Mutating a nanobody against a RimJ/RimL family N-acetyltransferase

The target is a RimJ/RimL family protein N-acetyltransferase from Actinomycetes: MPHSVHLTPLDADGIERLLAVAVAEATEWDVMPPVDGPPGWSPTRQDAFRRFYRQHHEVMYEVVADDRTVGMIRLTPSGHDGVVETGMWLGRSARGQGIGSGALRAVLRRAVESKWKTVVADTTPENAPAIAALVGCGAVVSQVGDRVVGTFVL

The starting nanobody, numbered sequentially along the chain: QVQLQESGGGLVQAGGSLRLSCAASGSDYGFPKMGWYRQAPGKEREFVAGINWRGSTDYADSVKGRFTISRDNAKNTVYLQMNSLKPEDTAVYYCAVSTSWGSGGSLRSSLFYQYWGQGTQVTVSS

Backbone model:
Amino acid sequence: MPHSVHLTPLDADGIERLLAVAVAEATEWDVMPPVDGPPGWSPTRQDAFRRFYRQHHEVMYEVVADDRTVGMIRLTPSGHDGVVETGMWLGRSARGQGIGSGALRAVLRRAVESKWKTVVADTTPENAPAIAALVGCGAVVSQVGDRVVGTFVL
Amino acid sequence: QVQLQESGGGLVQAGGSLRLSCAASGSDYGFPKMGWYRQAPGKEREFVAGINWRGSTDYADSVKGRFTISRDNAKNTVYLQMNSLKPEDTAVYYCAVSTSWGSGGSLRSSLFYQYWGQGTQVTVSS
């Protein structure tokens, strides 16, 4: 059965839910900017996570699958007229289950509602699941250097 | 607000060298990607070089071996050392930076850079 996936605009309570997912199911380097210190989720790194997400929450959504927060997806203006970038992370337990494709479809609907003309994303050539999700959601994909770029014309 | 300040452009004879600098400010968490693009008269803007926050680099084939990109994370400054310059390197060079953390992101695609400098002219005479 497909998961029920929806997006919730990120707010203060959502940041705490995302932090809990990150601590349990993610590597800090994959979900936030680098912070000095030993690896792992020290209180200092958790506070840095909160500050980063608070500063950027306006372009971010919680990914909610089956009524549980499982990750984050964003729509970041690219600086090019009508173009927005998307990127996401999911906790390890939420990967490989179609949740990423569901989140991507949902954020594309948000992009249409917000009158964006183009959504762009990228991944590595080795990330077959991400490429399949991009293609399955309607992206035209091309390899650009060592990356695969997906483009959605809305 | 993110601000970019380019410097180091100018006129140089073929075979010569120039070093471009771009100081970026206005991001509390720095810049995951920084890069250089160029645009010659009558041509499309093209990728020259990019560098991520860990120091991984990418170069256009036309400049590989002659140009070196580097960055100073403490100063949020990206550099382009341009050696063995040729007349076809004549262009306006643009600094570009990304503020999008949490994803890989292409170093080559201009669509993944949110902020762009005003450009600095590089002219290589024969």

All structures and binding outcomes here come from computation, not from experiments.

1. The first trial makes two nanobody mutations, Asp28Ser in CDR1 and Ser106Leu in CDR3. Asp28 grazes target Gln55, while Ser106 lies against target Arg147 and makes a backbone hydrogen bond to Asp122. The modelled interaction gets weaker. No reliable pose emerges, so neither mutation can be singled out, and the starting design remains the template (the best design so far).

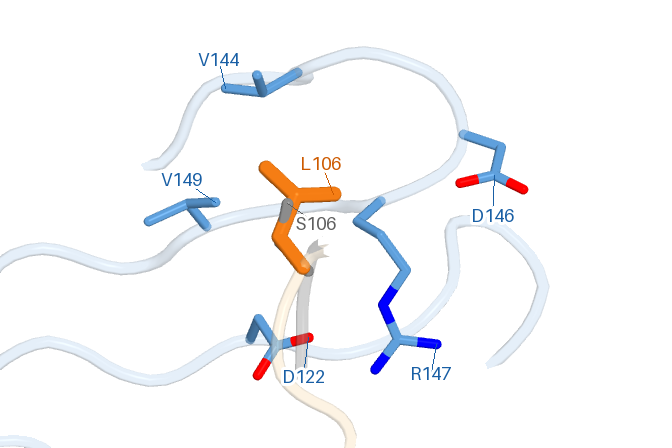
Ser106Leu near target Asp122, Asp146 and Arg147, with the old side chain gray, the new one orange and target residues blue. Dashes in these pictures mark polar contacts in a single prediction; the discussion ignores those that don't recur across predictions.

2. Next come Asp58Pro in CDR2 and Ser100Ala in CDR3. Asp58 sits near the like-charged target Asp146, and Ser100 hydrogen-bonds to target Glu85. The pair is predicted to be tolerated, without a gain, so the template stays. Pro58 has no lasting contact, and Ala100 rests against target Thr76. Relief of repulsion may offset the lost hydrogen bond, or neither may matter much.

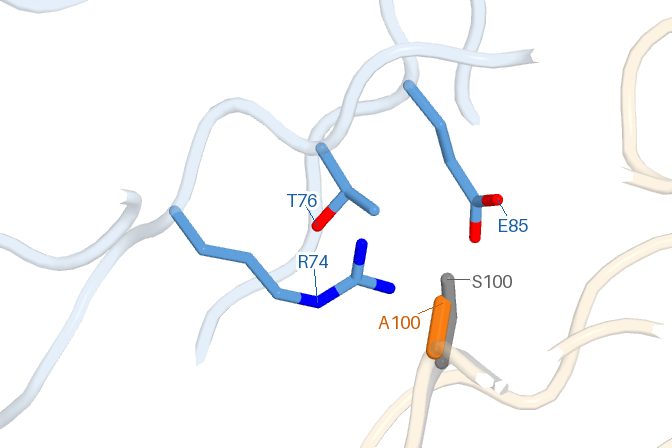
Ser100Ala with target Arg74, Thr76 and Glu85.

3. This trial combines Tyr29Asp in CDR1 with Gln114His in CDR3. Tyr29 contacts target Pro33, Phe52 and Gln55 and hydrogen-bonds to the Phe52 backbone; Gln114 touches target Ser78 and hydrogen-bonds to Glu85. Predicted binding is about the same, and neither is kept. His114 preserves both contacts. Asp29 still meets Pro33 and Phe52 and bonds to target His56, while Ser100 adds a bond to target Arg74. These polar gains may make up for the lost ring.

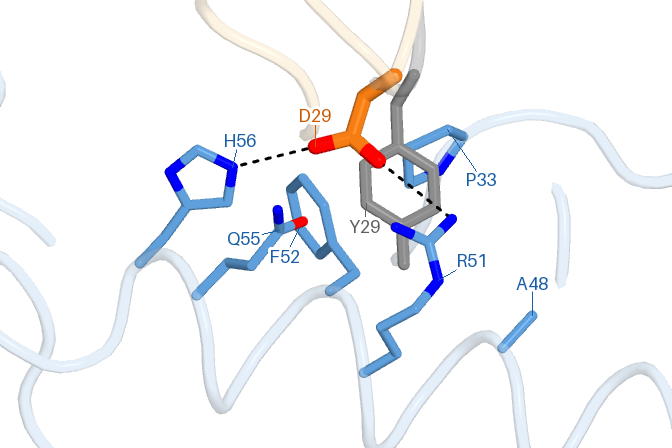
Tyr29Asp with target Pro33, Phe52, Gln55 and His56.

4. Tyr113Trp enlarges a CDR3 aromatic that only brushes target Ser78 and His80. The modelled interaction gets stronger, making this the new template. Trp113 is just as peripheral, but nanobody Ser103 gains a hydrogen bond to target Glu85. The effect may therefore be indirect, through the way the loop sits.

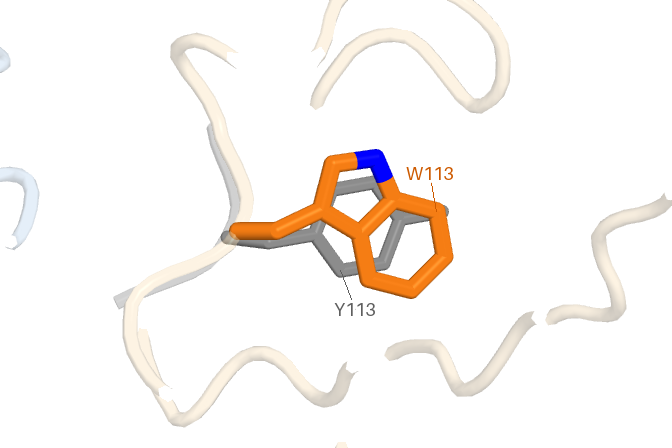
Tyr113Trp, with no target residue close enough to be drawn.

5. Arg54Phe in CDR2 is paired with Ser109Val in CDR3. The old residues make only glancing contact, with target Trp29 and Val144 respectively. This variant is expected to be a weaker binder and is dropped. Its placement on the target is uncertain, so contacts cannot explain the loss.

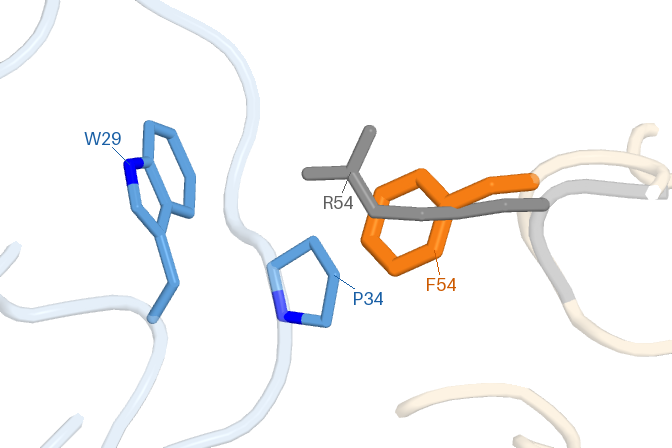
Arg54Phe with target Trp29 and Pro34.

6. Here the mutations are Tyr29Phe and, in CDR3, Ser110Tyr. In the template, Tyr29 lies against target Pro33 and Phe52, and Ser110 skims target His80. Together they are predicted to improve binding greatly, and both are carried forward. Phe29 adds contact with target Arg51, while Tyr110 leans on His80 and bonds to it through the backbone. Trp113 also gains a backbone hydrogen bond to His80, framework Trp116 settles against that histidine, and Gln114 bonds to the target Pro77 backbone. Closer packing at both sites is a plausible reason, though the credit cannot be divided.

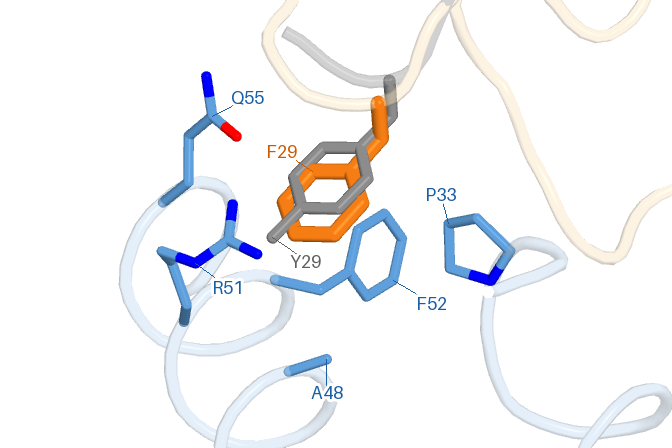
Tyr29Phe with target Pro33, Arg51 and Phe52.

7. Phe29Asp, on its own, replaces the ring that contacts target Pro33, Arg51 and Phe52. The modelled interaction gets much weaker, so Phe29 stays. As in trial 3, Asp29 touches Pro33 and Phe52 and bonds to His56, but it misses Arg51. A small carboxylate is probably a poor substitute on this largely nonpolar patch. The earlier neutral result was measured against a Tyr29 design in the model and included a second mutation, so tolerance in one background need not transfer to another.

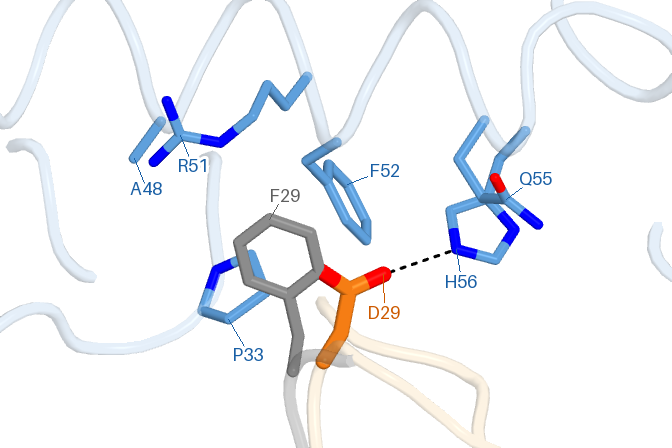
Phe29Asp with target Pro33, Arg51, Phe52 and His56.

8. Phe112Lys changes a CDR3 residue that lies across target strand residues Glu85, Val120, Ala121, Asp122 and Val149. It is predicted to be severely damaging and is discarded. The complex cannot be modelled with confidence. Although two acids are nearby, a flexible, charged lysine presumably cannot replace a flat ring covering the valines and alanine.

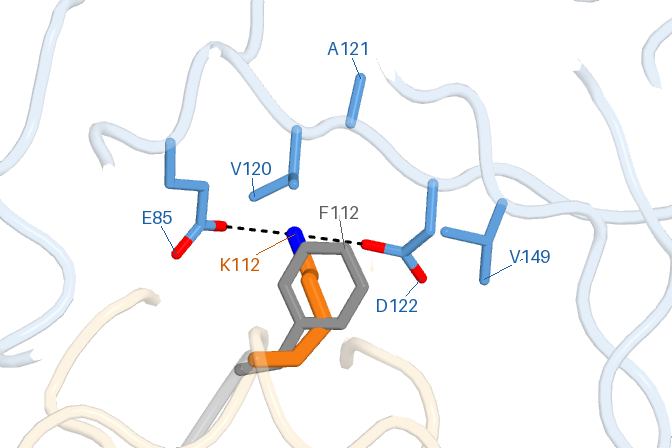
Phe112Lys with target Glu85, Val120, Ala121, Asp122 and Val149.

9. Phe29Asp returns, now with Lys33Ala, also in CDR1. Phe29 has its contacts with target Pro33, Arg51 and Phe52, whereas nanobody Lys33 has no consistent partner. The result is expected to be a far weaker binder, and the template is unchanged. There is no dependable pose. Asp29 alone gives a large predicted loss, so this says little about Ala33 except that it offers no rescue.

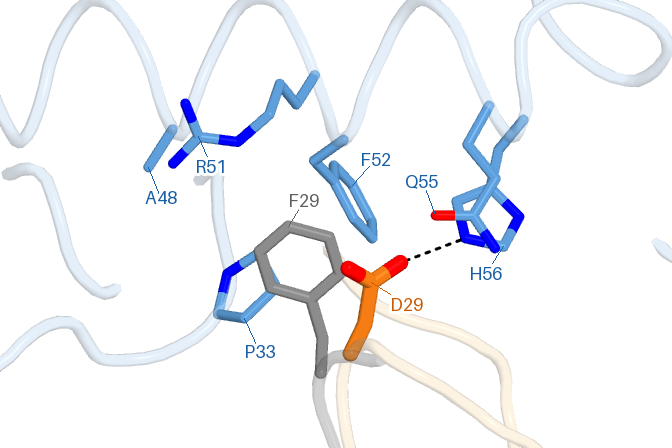
Phe29Asp with target Pro33, Arg51 and Phe52.

10. Gly105Glu and Ser106Val alter neighbors in CDR3. Gly105 lightly touches target Asp122 and Arg147; Ser106 has its backbone bond to Asp122 and rests on Arg147. The pair is predicted to be advantageous and joins the template. Glu105 now lies against Arg147, and Val106 contacts both target residues, though the backbone bond is gone. An acid beside arginine and a compact nonpolar side chain both make chemical sense, but neither is tested alone. Leu106 in trial 1 also had a companion mutation, so its size is not clearly at fault.

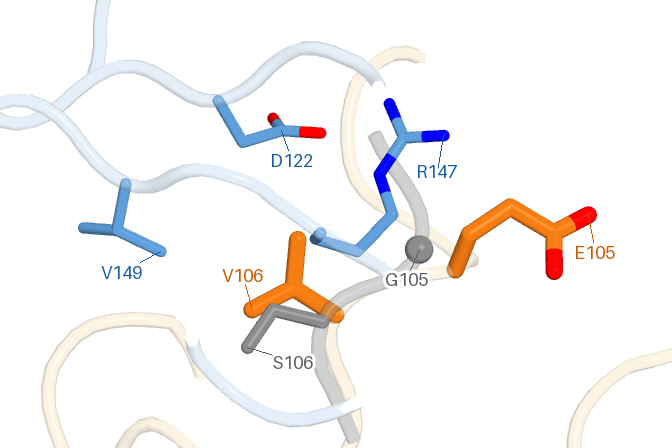
Gly105Glu and Ser106Val with target Asp122, Arg147 and Val149.

11. Phe29Tyr restores the original hydroxyl, and Thr99Ser trims a CDR3 residue. Phe29 touches target Pro33, Arg51 and Phe52, while Thr99 has no persistent target contact. The combination is predicted to impair binding sharply and is set aside. Tyr29 keeps Pro33 and Phe52 but loses Arg51, and Ser99 still has no partner. This fits a preference for phenylalanine at 29, although Ser99 could be disturbing the loop.

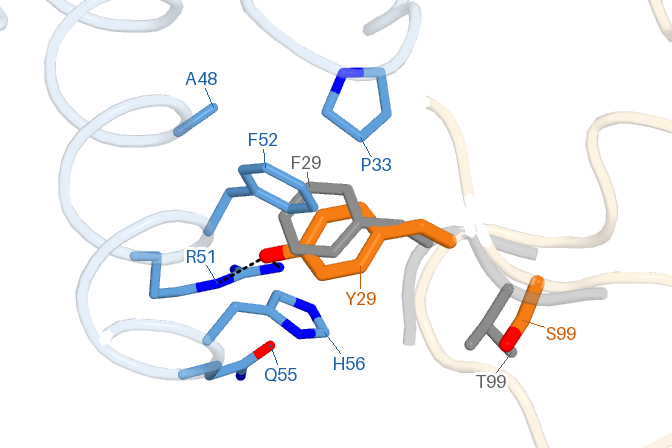
Phe29Tyr and Thr99Ser, with target Pro33, Arg51 and Phe52.

12. Ser109Lys puts a long, basic side chain where serine just reaches target Val144. The modelled interaction gets weaker, so Ser109 is retained. Lys109 only grazes target Val144 and Val149, and Val106 picks up contact with Val149. These contacts do not explain the loss. With Val109 also in the weaker variant of trial 5, the loop may prefer a small residue here.

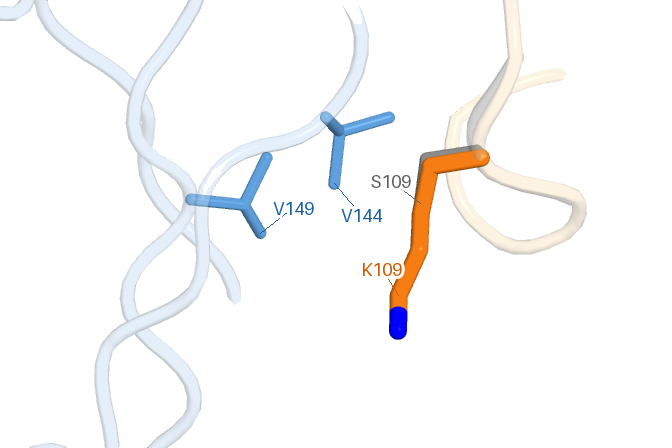
Ser109Lys with target Val144 and Val149.

13. Tyr110Phe removes the hydroxyl from a ring that rests on target His80, where the residue also makes a backbone hydrogen bond. This is predicted to be tolerated, with no real change, and the template keeps tyrosine. Phe110 maintains both interactions, although Val106 loses touch with target Arg147. The hydroxyl appears dispensable, as one would expect if the ring and backbone do the work.

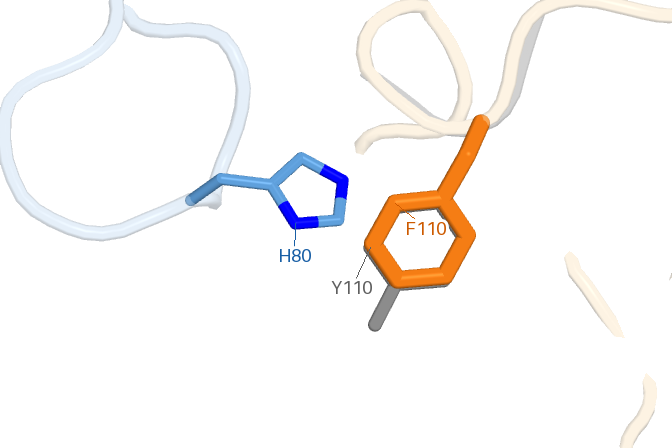
Tyr110Phe with target His80.

14. Phe112Leu puts an aliphatic side chain in place of the ring spanning target Glu85, Val120, Ala121, Asp122 and Val149. The mutant is expected to be a weaker binder and is not kept, though the drop is smaller than with lysine. Leu112 reaches only Glu85 and Val120. Hydrophobicity seems to help, but covering the whole patch apparently takes a broader side chain.

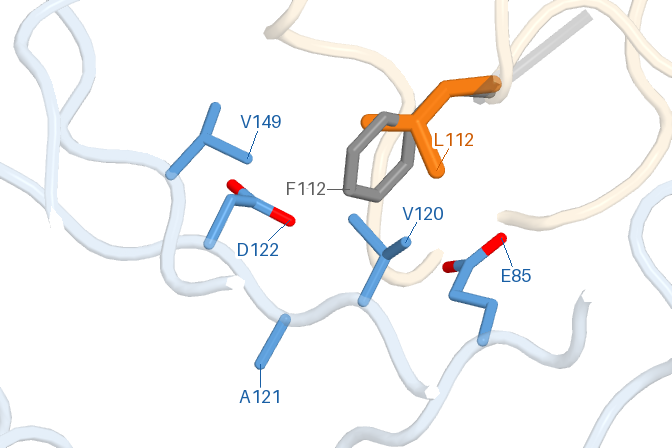
Phe112Leu with target Glu85, Val120, Ala121, Asp122 and Val149.

15. Trp101Val and Gln114Ser shrink two CDR3 residues. Trp101 contacts target Pro33, Pro34 and Phe52, while Gln114 touches target Ser78 and bonds to the Pro77 backbone. The modelled interaction gets far weaker, and both are rejected. The nanobody adopts a different pose, in which Val101 meets target Met32 and Phe52 and makes a backbone bond to Arg74, while Ser114 has no stable contact. Losing the indole against the prolines, the reach of glutamine, or both could explain the shift.

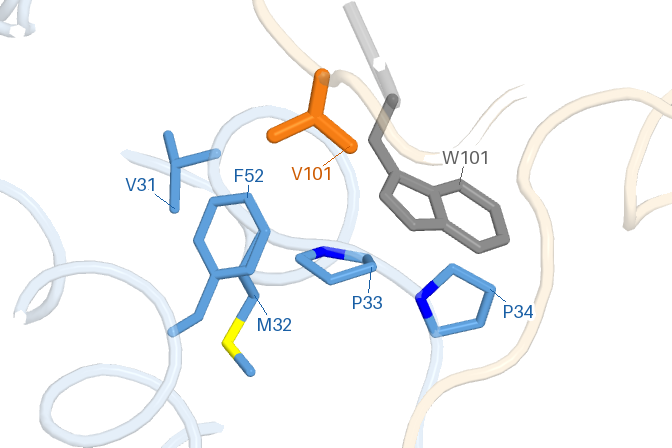
Trp101Val with target Met32, Pro33, Pro34 and Phe52.

16. Arg54Leu removes a CDR2 charge that makes only marginal contact with target Trp29. Predicted binding is essentially unchanged, so the template stands. Leu54 makes no regular contact, suggesting that the arginine contributes little. The loss in trial 5 then more likely reflects the added Phe54 ring or Val109 than the missing charge.

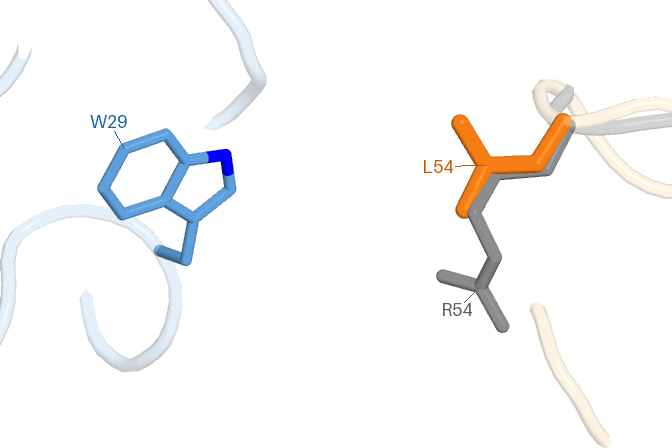
Arg54Leu with target Trp29.

The best design overall comes from trial 10 and carries Tyr29Phe, Gly105Glu, Ser106Val, Ser110Tyr and Tyr113Trp. It is expected to be a much stronger binder than the start, with a confidently modelled interface: QVQLQESGGGLVQAGGSLRLSCAASGSDFGFPKMGWYRQAPGKEREFVAGINWRGSTDYADSVKGRFTISRDNAKNTVYLQMNSLKPEDTAVYYCAVSTSWGSGEVLRSYLFWQYWGQGTQVTVSS

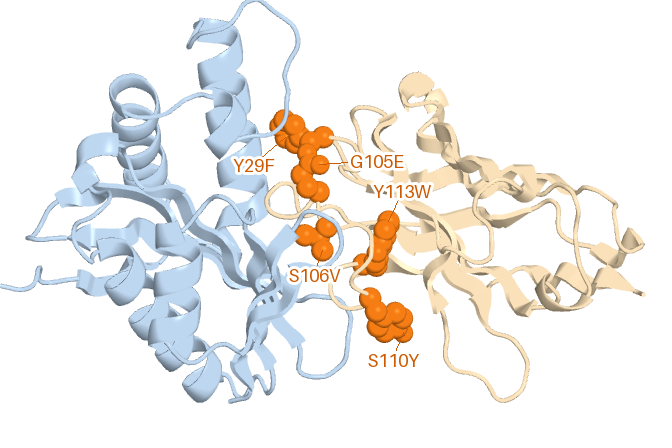
The final complex, with the target pale blue, the nanobody pale orange and the side chains that differ from the start as orange spheres.

For this target, the predictions favor aromatic side chains at three sites. Nanobody Phe29 and Trp101 cover the patch around target Pro33 and Phe52, and Phe112 spans the strand surface around target Val120 and Val149. At target His80, either tyrosine or phenylalanine suits position 110, supported by Leu111, Trp113 and Trp116. The evidence is most direct for Phe29 and Phe112, since Trp101 is only changed alongside Gln114.

Around these rings, the models favor Glu105 and Val106 as a pair by target Arg147, and the best design retains hydrogen bonds from Ser100 and Ser103 to target Glu85 and from Gln114 to the target Pro77 backbone. The predictions argue against aspartate in place of Phe29, lysine or leucine at 112, lysine at 109, and shrinking 101 and 114 together. Tyr29 is also suspect, while position 54 accepts leucine without any predicted benefit.